Student: The target is a SoxYZ-like carrier associated with a quinoprotein dehydrogenase, from Pseudomonadota. The binder is a 93-residue minibinder.

Target sequence: MCYIKQLDTKFLAAIGIWMLFVTSISHAATNDPDPNSSPEWKAIKLMMFGERKINPDGNGVVRLFLNTKADDASTVPVMVNGLIDQTSEKYIKTLYLIVEGNPSPIAGVFHFSPRSGRMKVETRLRFEQFSFVRAVAETNDGELYISQRYVHASGGCSSPGGKNKLSESLLGKIRFRIDDVVEFNRPVLVQMQVRHPNESSLAADFDVNRVPQFVRNVAVTYNENMVMTAQVDFSLSDNPLFVFYFVPEEEGELKVRVEDTHDKVFERSVFIGEGVVASGS

Starting binder: DEEEEDKKLKDLAKKIASYLEDDKEKKRLDDFVEFFIDNKNHELRRQLIKVLKLMDEQLKPNKKKGNKEAVDEAFERFLQMMDQLAFFIIRRR

Here is the predicted structure of the unmutated complex.
């Protein structure tokens, strides 16, 4: 009786069929449209990345989190996590945050050093029309990784500016929030917000004679060493929010410099020592 | 083949311009293409050739239908996107 030989053949075939079936089911479970069908994405990919391979599904390097249905298309929370440690040997060097349904599809380009400890960007985006949000991470070895989700939100760039007008005395005020107890040589999570109208020229109440004023450049240093820099645009919501890590190796100064499209510069620093950081200072 | 790439870019730009009525928009396209020709980068020229072909594919159906508003809207969206992309491409250099 050769049951074992026949079972081996049928068993291998069944495993192969099951693996293909499971793979096919996983693909169909997203309900997102084809991520490669967008003409805008095809153009962005060609111009920004050329023919370079972009590894799908984040490939253990990057992951995007958001709610695919948004109550307020002018303020959609988005979180991007790096899944690798930032080391001199390998780290995420650049994050591209892309919303091709927006009139200005590059929402931001974020640059990191190994000093971030781990890559993280949380922010809030505007959505003009239904679109993928695409987080493209580039590691220092030149490899590209994408994490993306389709979002059902519209009119967020053409909505009237912030519901409450920003007081002139608040313009450019920078708030740091660090909830963690600081331990040296450990990543510390920072919430940084800039009080700023971050104007969209598409807003229904926008004065067509005005140059849109929005945050353009962000630079974060610790003891004069780069942690993160970014070029951003009005696809970020008003009062732009930036959540990121840094690693303090010793006491020092965490400093942020923000520049907007009207050449205004806003700066703030906070002293970092071990223990609790004073909130709101 | 720089000369061949430049000719292909100019020919595509003329084809796309033939879909438009506004001379200011035609000039915006020409100026954009000339910027890339002057840049003297083969990879960027090849990329732009492919992007202009995509733009042609997006505009042609609505041009054939006589839907001028759809042509103008798609052209503006595409060119505004291309202007932003050029900004980031230059800064990486």
């Amino acid at each position: 009786m050769c049951y074992i030989k026949q079972l081996d053949t049928k068993f291998l075939a069944a495993i192969g069929i099951w693996m293909l079936f499971v793979t096919s089911i996983s693909h169909a479970a997203t309900n997102d449209p084809d991520p490669n069908s967008s003409p805008e994405w095809k153009a962005i990919k060609l111009m920004m990345f050329g023919e370079r391979k972009i590894n799908p599904d984040g490939n253990g390097v990057v992951r995007l989190f958001l709610n695919t249905k948004a109550d307020d298309a002018s303020t959609v929370p988005v979180m991007v996590n790096g899944l690798i440690d930032q080391t001199s040997e390998k780290y995420i060097k650049t994050l591209y945050l892309i919303v091709e349904g927006n009139p200005s599809p590059i929402a931001g380009v974020f640059h990191f050093s190994p000093r971030s400890g781990r890559m993280k960007v949380e922010t809030r985006l505007r959505f003009e029309q239904f679109s993928f949000v695409r987080a493209v991470a580039e590691t220092n070895d030149g490899e590209l990784y994408i994490s993306q989700r389709y979002v059902h939100a519209s009119g967020g760039c053409s909505s009237p500016g912030g519901k409450n007008k920003l007081s002139e005395s608040l313009l450019g005020k920078i708030r740091f929030r660090i909830d963690d107890v600081v331990e040296f040589n450990r990543p510390v999570l920072v919430q940084m917000q800039v009080r700023h109208p971050n104007e969209s020229s598409l807003a229904a109440d926008f004065d067509v004679n005005r140059v849109p004023q929005f945050v353009r450049n962000v630079a974060v240093t610790y003891n004069e060493n780069m942690v993160m820099t970014a070029q951003v645009d009005f696809s970020l919501s008003d009062n732009p929010l930036f959540v990121f890590y840094f690693v303090p190796e010793e006491e020092g100064e965490l400093k942020v410099r923000v520049e907007d499209t009207h050449d205004k510069v806003f700066e703030r620093s906070v002293f970092i020592g071990e223990g609790v950081v004073a909130s709101g200072s | 083949d720089e000369e061949e790439e430049d000719k292909k870019l100019k020919d595509l730009a003329k084809k796309i311009a033939s879909y438009l009525e506004d001379d200011k928009e035609k000039k915006r396209l020409d100026d954009f293409v000339e910027f890339f020709i002057d840049n003297k980068n083969h990879e960027l020229r090849r990329q732009l050739i492919k992007v202009l072909k995509l733009m042609d594919e997006q505009l042609k159906p609505n041009k054939k239908k006589g839907n001028k508003e759809a042509v103008d809207e798609a052209f503006e969206r595409f060119l505004q996107m291309m202007d932003q992309l050029a900004f980031f491409i230059i800064r990486r250099r």

Where do they meet?

Tutor: Mainly along a target helix bearing P39, E40, A43, I44, L46, M47 and M48, and at the target loop from P103 to I106. The binder faces this site with its third and fourth helices. All structures and outcomes here come from computational prediction, not measurement. Each variant is compared with the baseline, the best design so far.

Student: Which way does I to V at position 89 move binding?

Tutor: Upward, by prediction, so this becomes the baseline. In the fourth helix, I89 rests against target M47, while the smaller V89 touches both M47 and M48. Binder R92 loses its contacts with M48, including a backbone hydrogen bond. The shorter side chain may fit the methionine pair more comfortably.

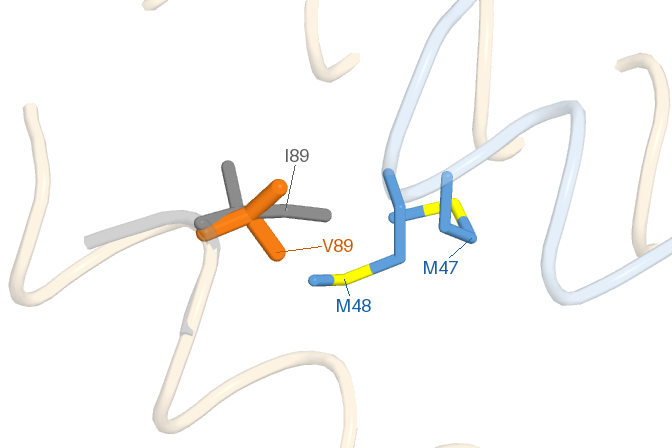
I to V at position 89 beside target M47 and M48, with the old side chain gray, the new one orange and target residues blue. Each close-up shows one of several predicted models, with close polar atoms joined by dashes; the text follows the consensus of the predictions, so the two can differ.

Student: What is the expected effect of K to Q at position 50 with Q to K at position 58?

Tutor: Weaker binding is expected, so both are dropped. In the third helix, Q50 keeps the contact K50 makes with target L46 but loses the salt bridge to E51. K58 trades packing on target P39 for a salt bridge to E40. Binder V51 also loses target L46, and binder F88 loses Q231. The new charge pair apparently fails to cover these losses.

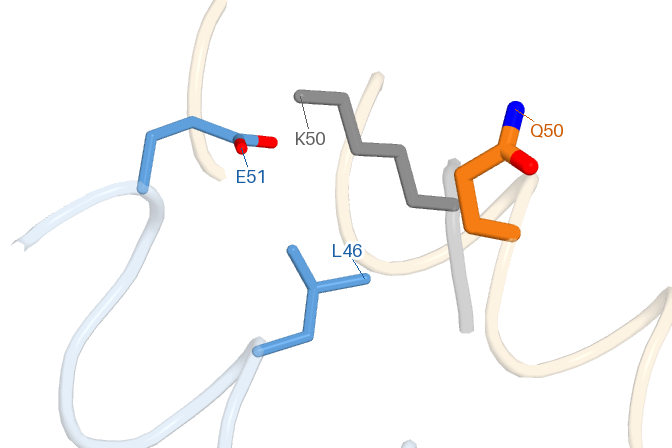
K to Q at position 50, with target L46 and E51.

Student: Does D to H at position 30 damage binding?

Tutor: No, predicted binding holds steady, and the baseline stays. Neither residue at this second-helix position has a lasting contact with the target.

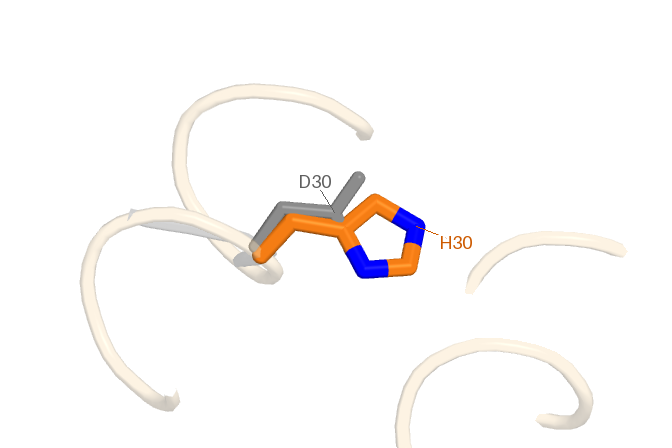
D to H at position 30, with the old binder overlaid on the new pose and no target residue nearby.

Student: Suppose we introduce K to N at position 40. What happens?

Tutor: Little predicted change, so K40 remains. This binder loop position makes no consistent target contact, with or without its charge.

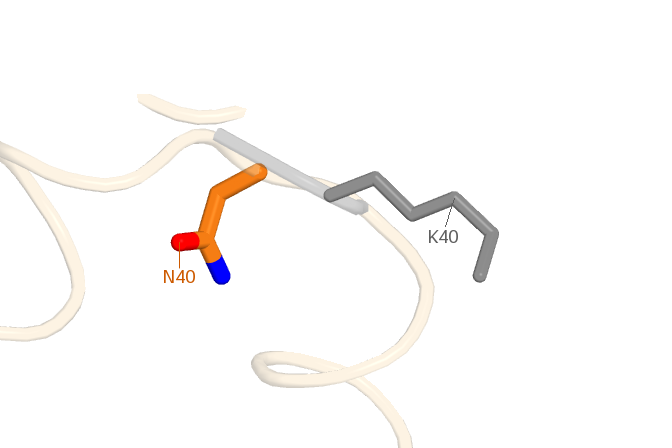
K to N at position 40, with no target residue close enough to draw.

Student: Does the variant with Q to K at position 47 and L to Y at position 85 bind less well than the baseline?

Tutor: Yes, far less well by prediction, and it is discarded. In the baseline, binder Q47 hydrogen-bonds to the backbone of target L46, and binder L85 nestles among target I44, M47, M48 and I106. The variant's placement is too uncertain to read contacts from. A bulky tyrosine with a polar hydroxyl could crowd that hydrophobic patch, but neither mutation can be blamed individually.

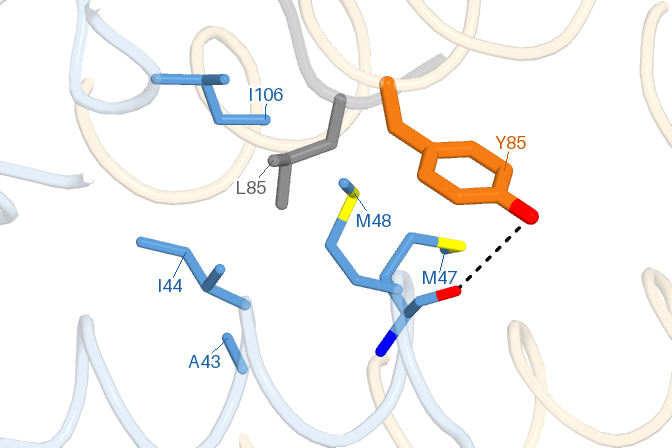
L to Y at position 85, with target A43, I44, M47, M48 and I106.

Student: What does R to Q at position 92 do to the strength of the complex?

Tutor: Nothing notable is predicted, so it is not kept. Near the binder's end, R92 has no lasting target contact in this baseline, and Q92 only grazes target H111 and Q231.

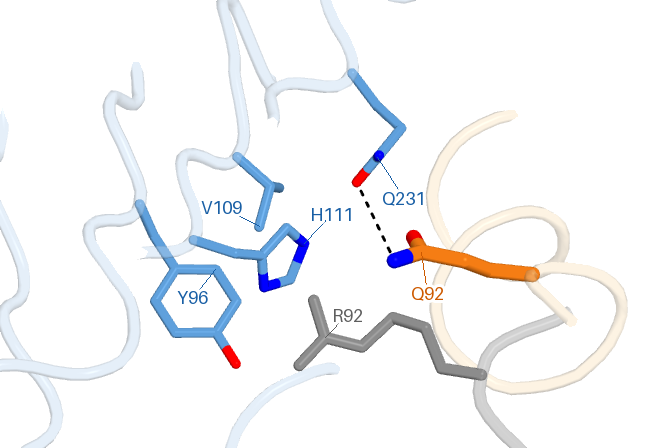
R to Q at position 92, with target Y96, V109, H111 and Q231.

Student: In which direction, if any, does K to A at position 50 shift binding?

Tutor: Downward, in the prediction, so K50 stays. Alanine still touches target L46 but cannot pair with E51. Glutamine loses the same salt bridge, and this lone mutation strengthens the inference that the positive charge matters.

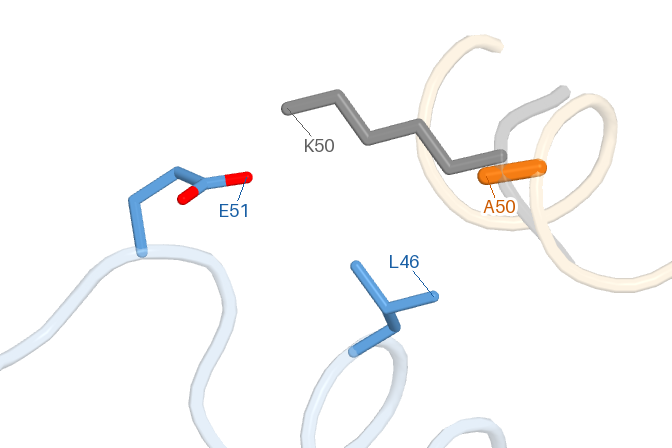
K to A at position 50, with target L46 and E51.

Student: What should I expect from F to Y at position 36 with V to I at position 51?

Tutor: A large drop in predicted binding, so neither is kept. In the second helix, F36 lies against target M47, which Y36 merely brushes. Binder I51 retains the valine's contacts with target A43, L46 and M47, while binder V89 loses M47. The added hydroxyl or methyl group may disturb the fit around that methionine, but their effects cannot be separated.

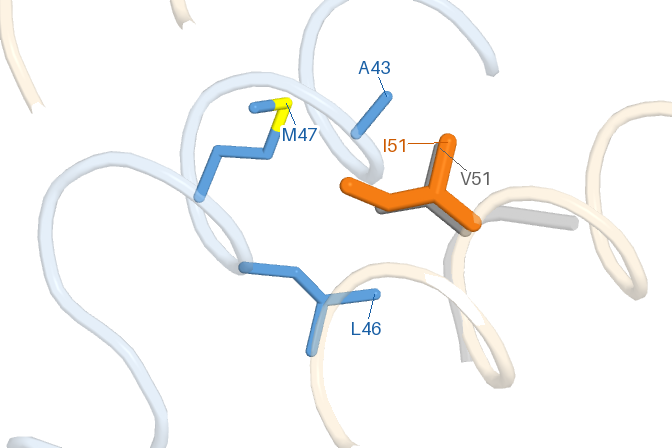
V to I at position 51, with target A43, L46 and M47.

Student: Do Q to R at position 47 and K to E at position 53 harm binding?

Tutor: No, predicted binding improves, and both enter the baseline. Binder Q47 touches target L46 and hydrogen-bonds to its backbone. R47 instead bonds to the backbone of target M47 and M48, and lies along L46, M47 and G50. Arginine's long reach and multiple hydrogen-bond donors suit the carbonyls exposed near a helix end. Binder L48 also gains target M47, and binder F87 gains R216. Position 53, in the third helix, makes no lasting contact either way, so arginine is the likelier cause, though it is not tested alone.

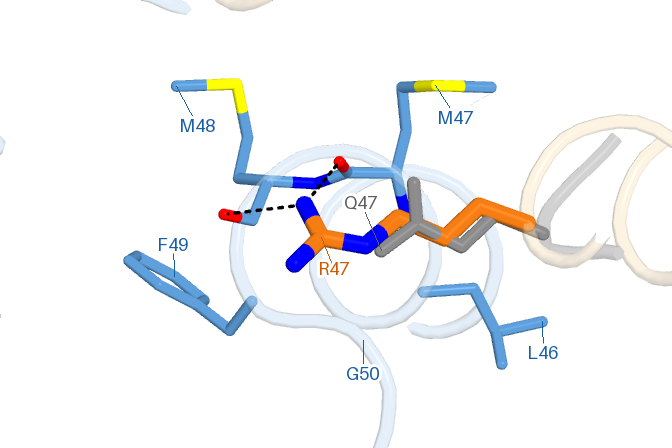
Q to R at position 47, with target L46, M47, M48, F49 and G50.

Student: If E to K at position 73 is introduced, what happens?

Tutor: Predicted binding hardly moves, and E73 stays. This fourth-helix position has no consistent target contact with either charge.

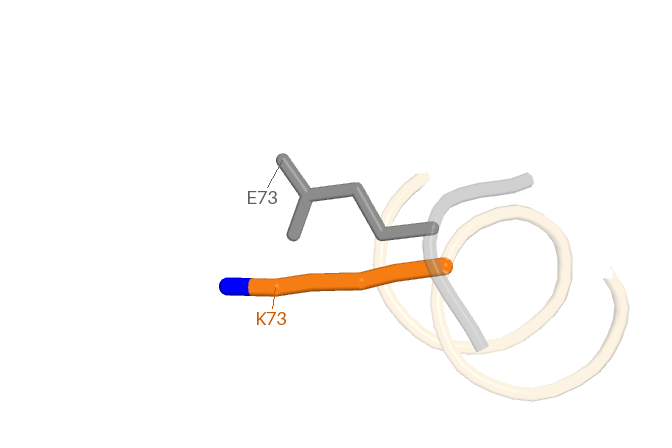
E to K at position 73, with no target residue close enough to draw.

Student: Does the variant with R to Y at position 77 and F to V at position 78 bind less well?

Tutor: Yes, it is predicted to bind much less well, and is set aside. In the fourth helix, R77 forms a salt bridge with target E40, whereas Y77 leans on P103. F78 skims target P39 and A43, and V78 loses even that. Binder R47 gains a contact with target F49. The lost salt bridge is a plausible cause, but removing the phenylalanine ring could also unsettle the binder's own packing.

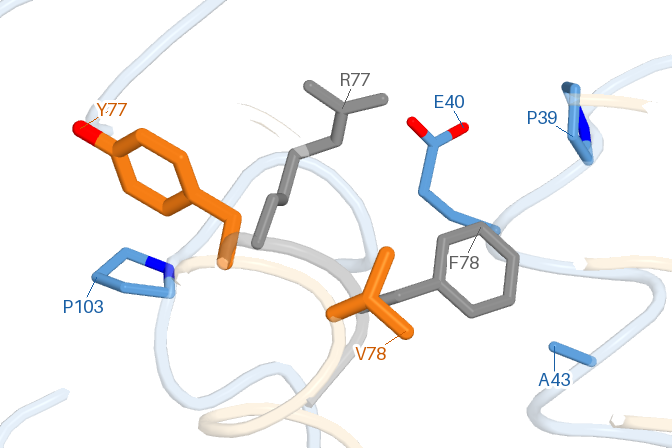
R to Y at position 77 and F to V at position 78, with target P39, E40, A43 and P103.

Student: What do D to H at position 30 and R to Q at position 92 do together?

Tutor: Nothing notable is predicted, as with each alone, so the baseline stands. Position 30 still lacks a lasting contact. Q92, unlike R92, settles against target Q231, with no evident benefit.

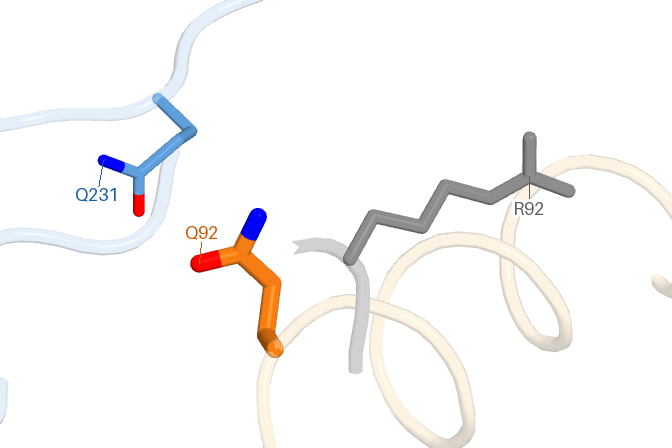
R to Q at position 92 beside target Q231, with the old binder overlaid on the new pose.

Student: Where do K to E at position 24 and Q to V at position 58 move binding?

Tutor: It stays put in the prediction, and neither is adopted. Position 24, in the second helix, has no lasting target contact either way. V58 rests on target P39 as Q58 does, suggesting that either can cover the proline. Binder V51 loses target M47 without apparent cost.

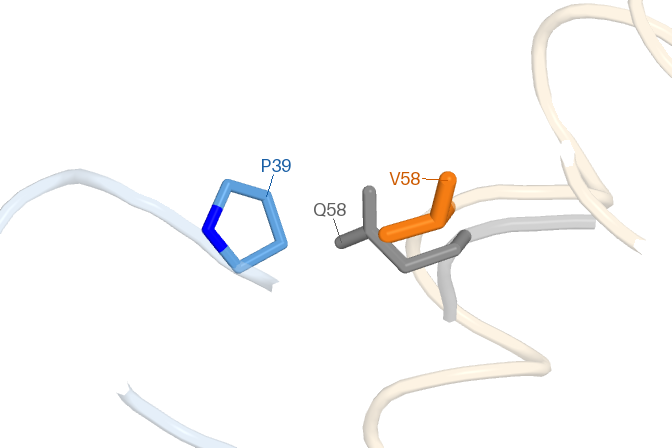
Q to V at position 58, with target P39.

Student: What is the expected effect of D to E at position 11?

Tutor: None to speak of is expected, so D11 remains. The mutation preserves the charge in the first helix, and neither residue consistently touches the target.

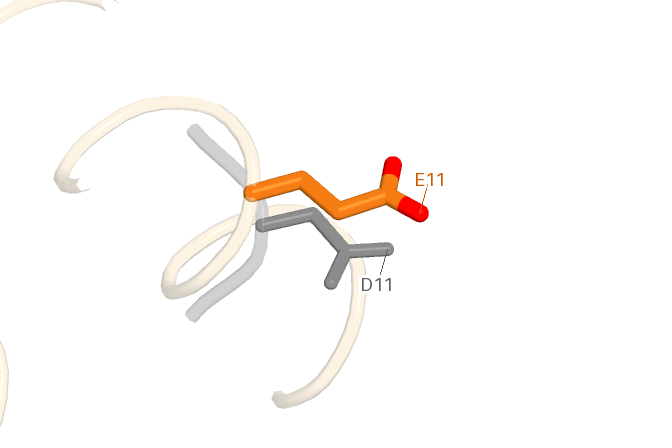
D to E at position 11, with no target residue close enough to draw.

Student: Which design is best overall?

Tutor: The one with I to V at position 89, Q to R at position 47 and K to E at position 53. It is predicted to bind far better than the start, with a confidently modelled interface.

Final binder: DEEEEDKKLKDLAKKIASYLEDDKEKKRLDDFVEFFIDNKNHELRRRLIKVLELMDEQLKPNKKKGNKEAVDEAFERFLQMMDQLAFFVIRRR

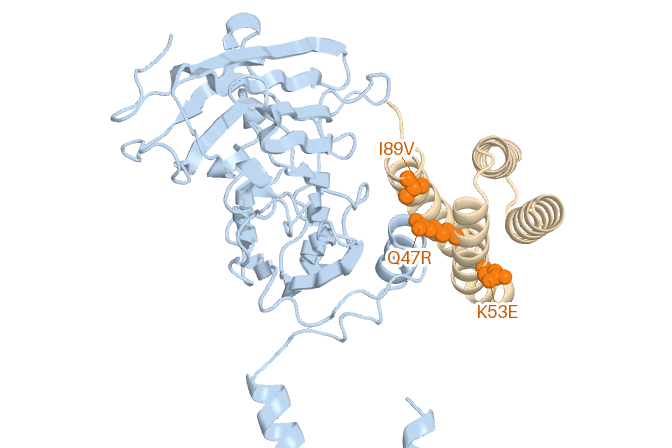
The final complex, with the target pale blue, the binder pale orange and the side chains that differ from the start as orange spheres.

Student: What does this target want from a binder?

Tutor: The predictions favor close hydrophobic packing around target M47 and M48. Binder F36, L48, V51, M82, L85, F88 and V89 supply it, with valine preferred to isoleucine at 89. Binder M81 and Q84 reach the target's proline-containing loop, and Q84 hydrogen-bonds to D233 and the I106 backbone, though neither is varied here.

Around that core, they favor binder R47 for backbone hydrogen bonds, K50 for target E51 and probably R77 for target E40. Avoid neutralizing position 50, and be wary of extra bulk or hydroxyl groups at 36, 51 and 85, although that evidence comes from paired mutations. Changing surface charges away from the interface generally offers little predicted gain.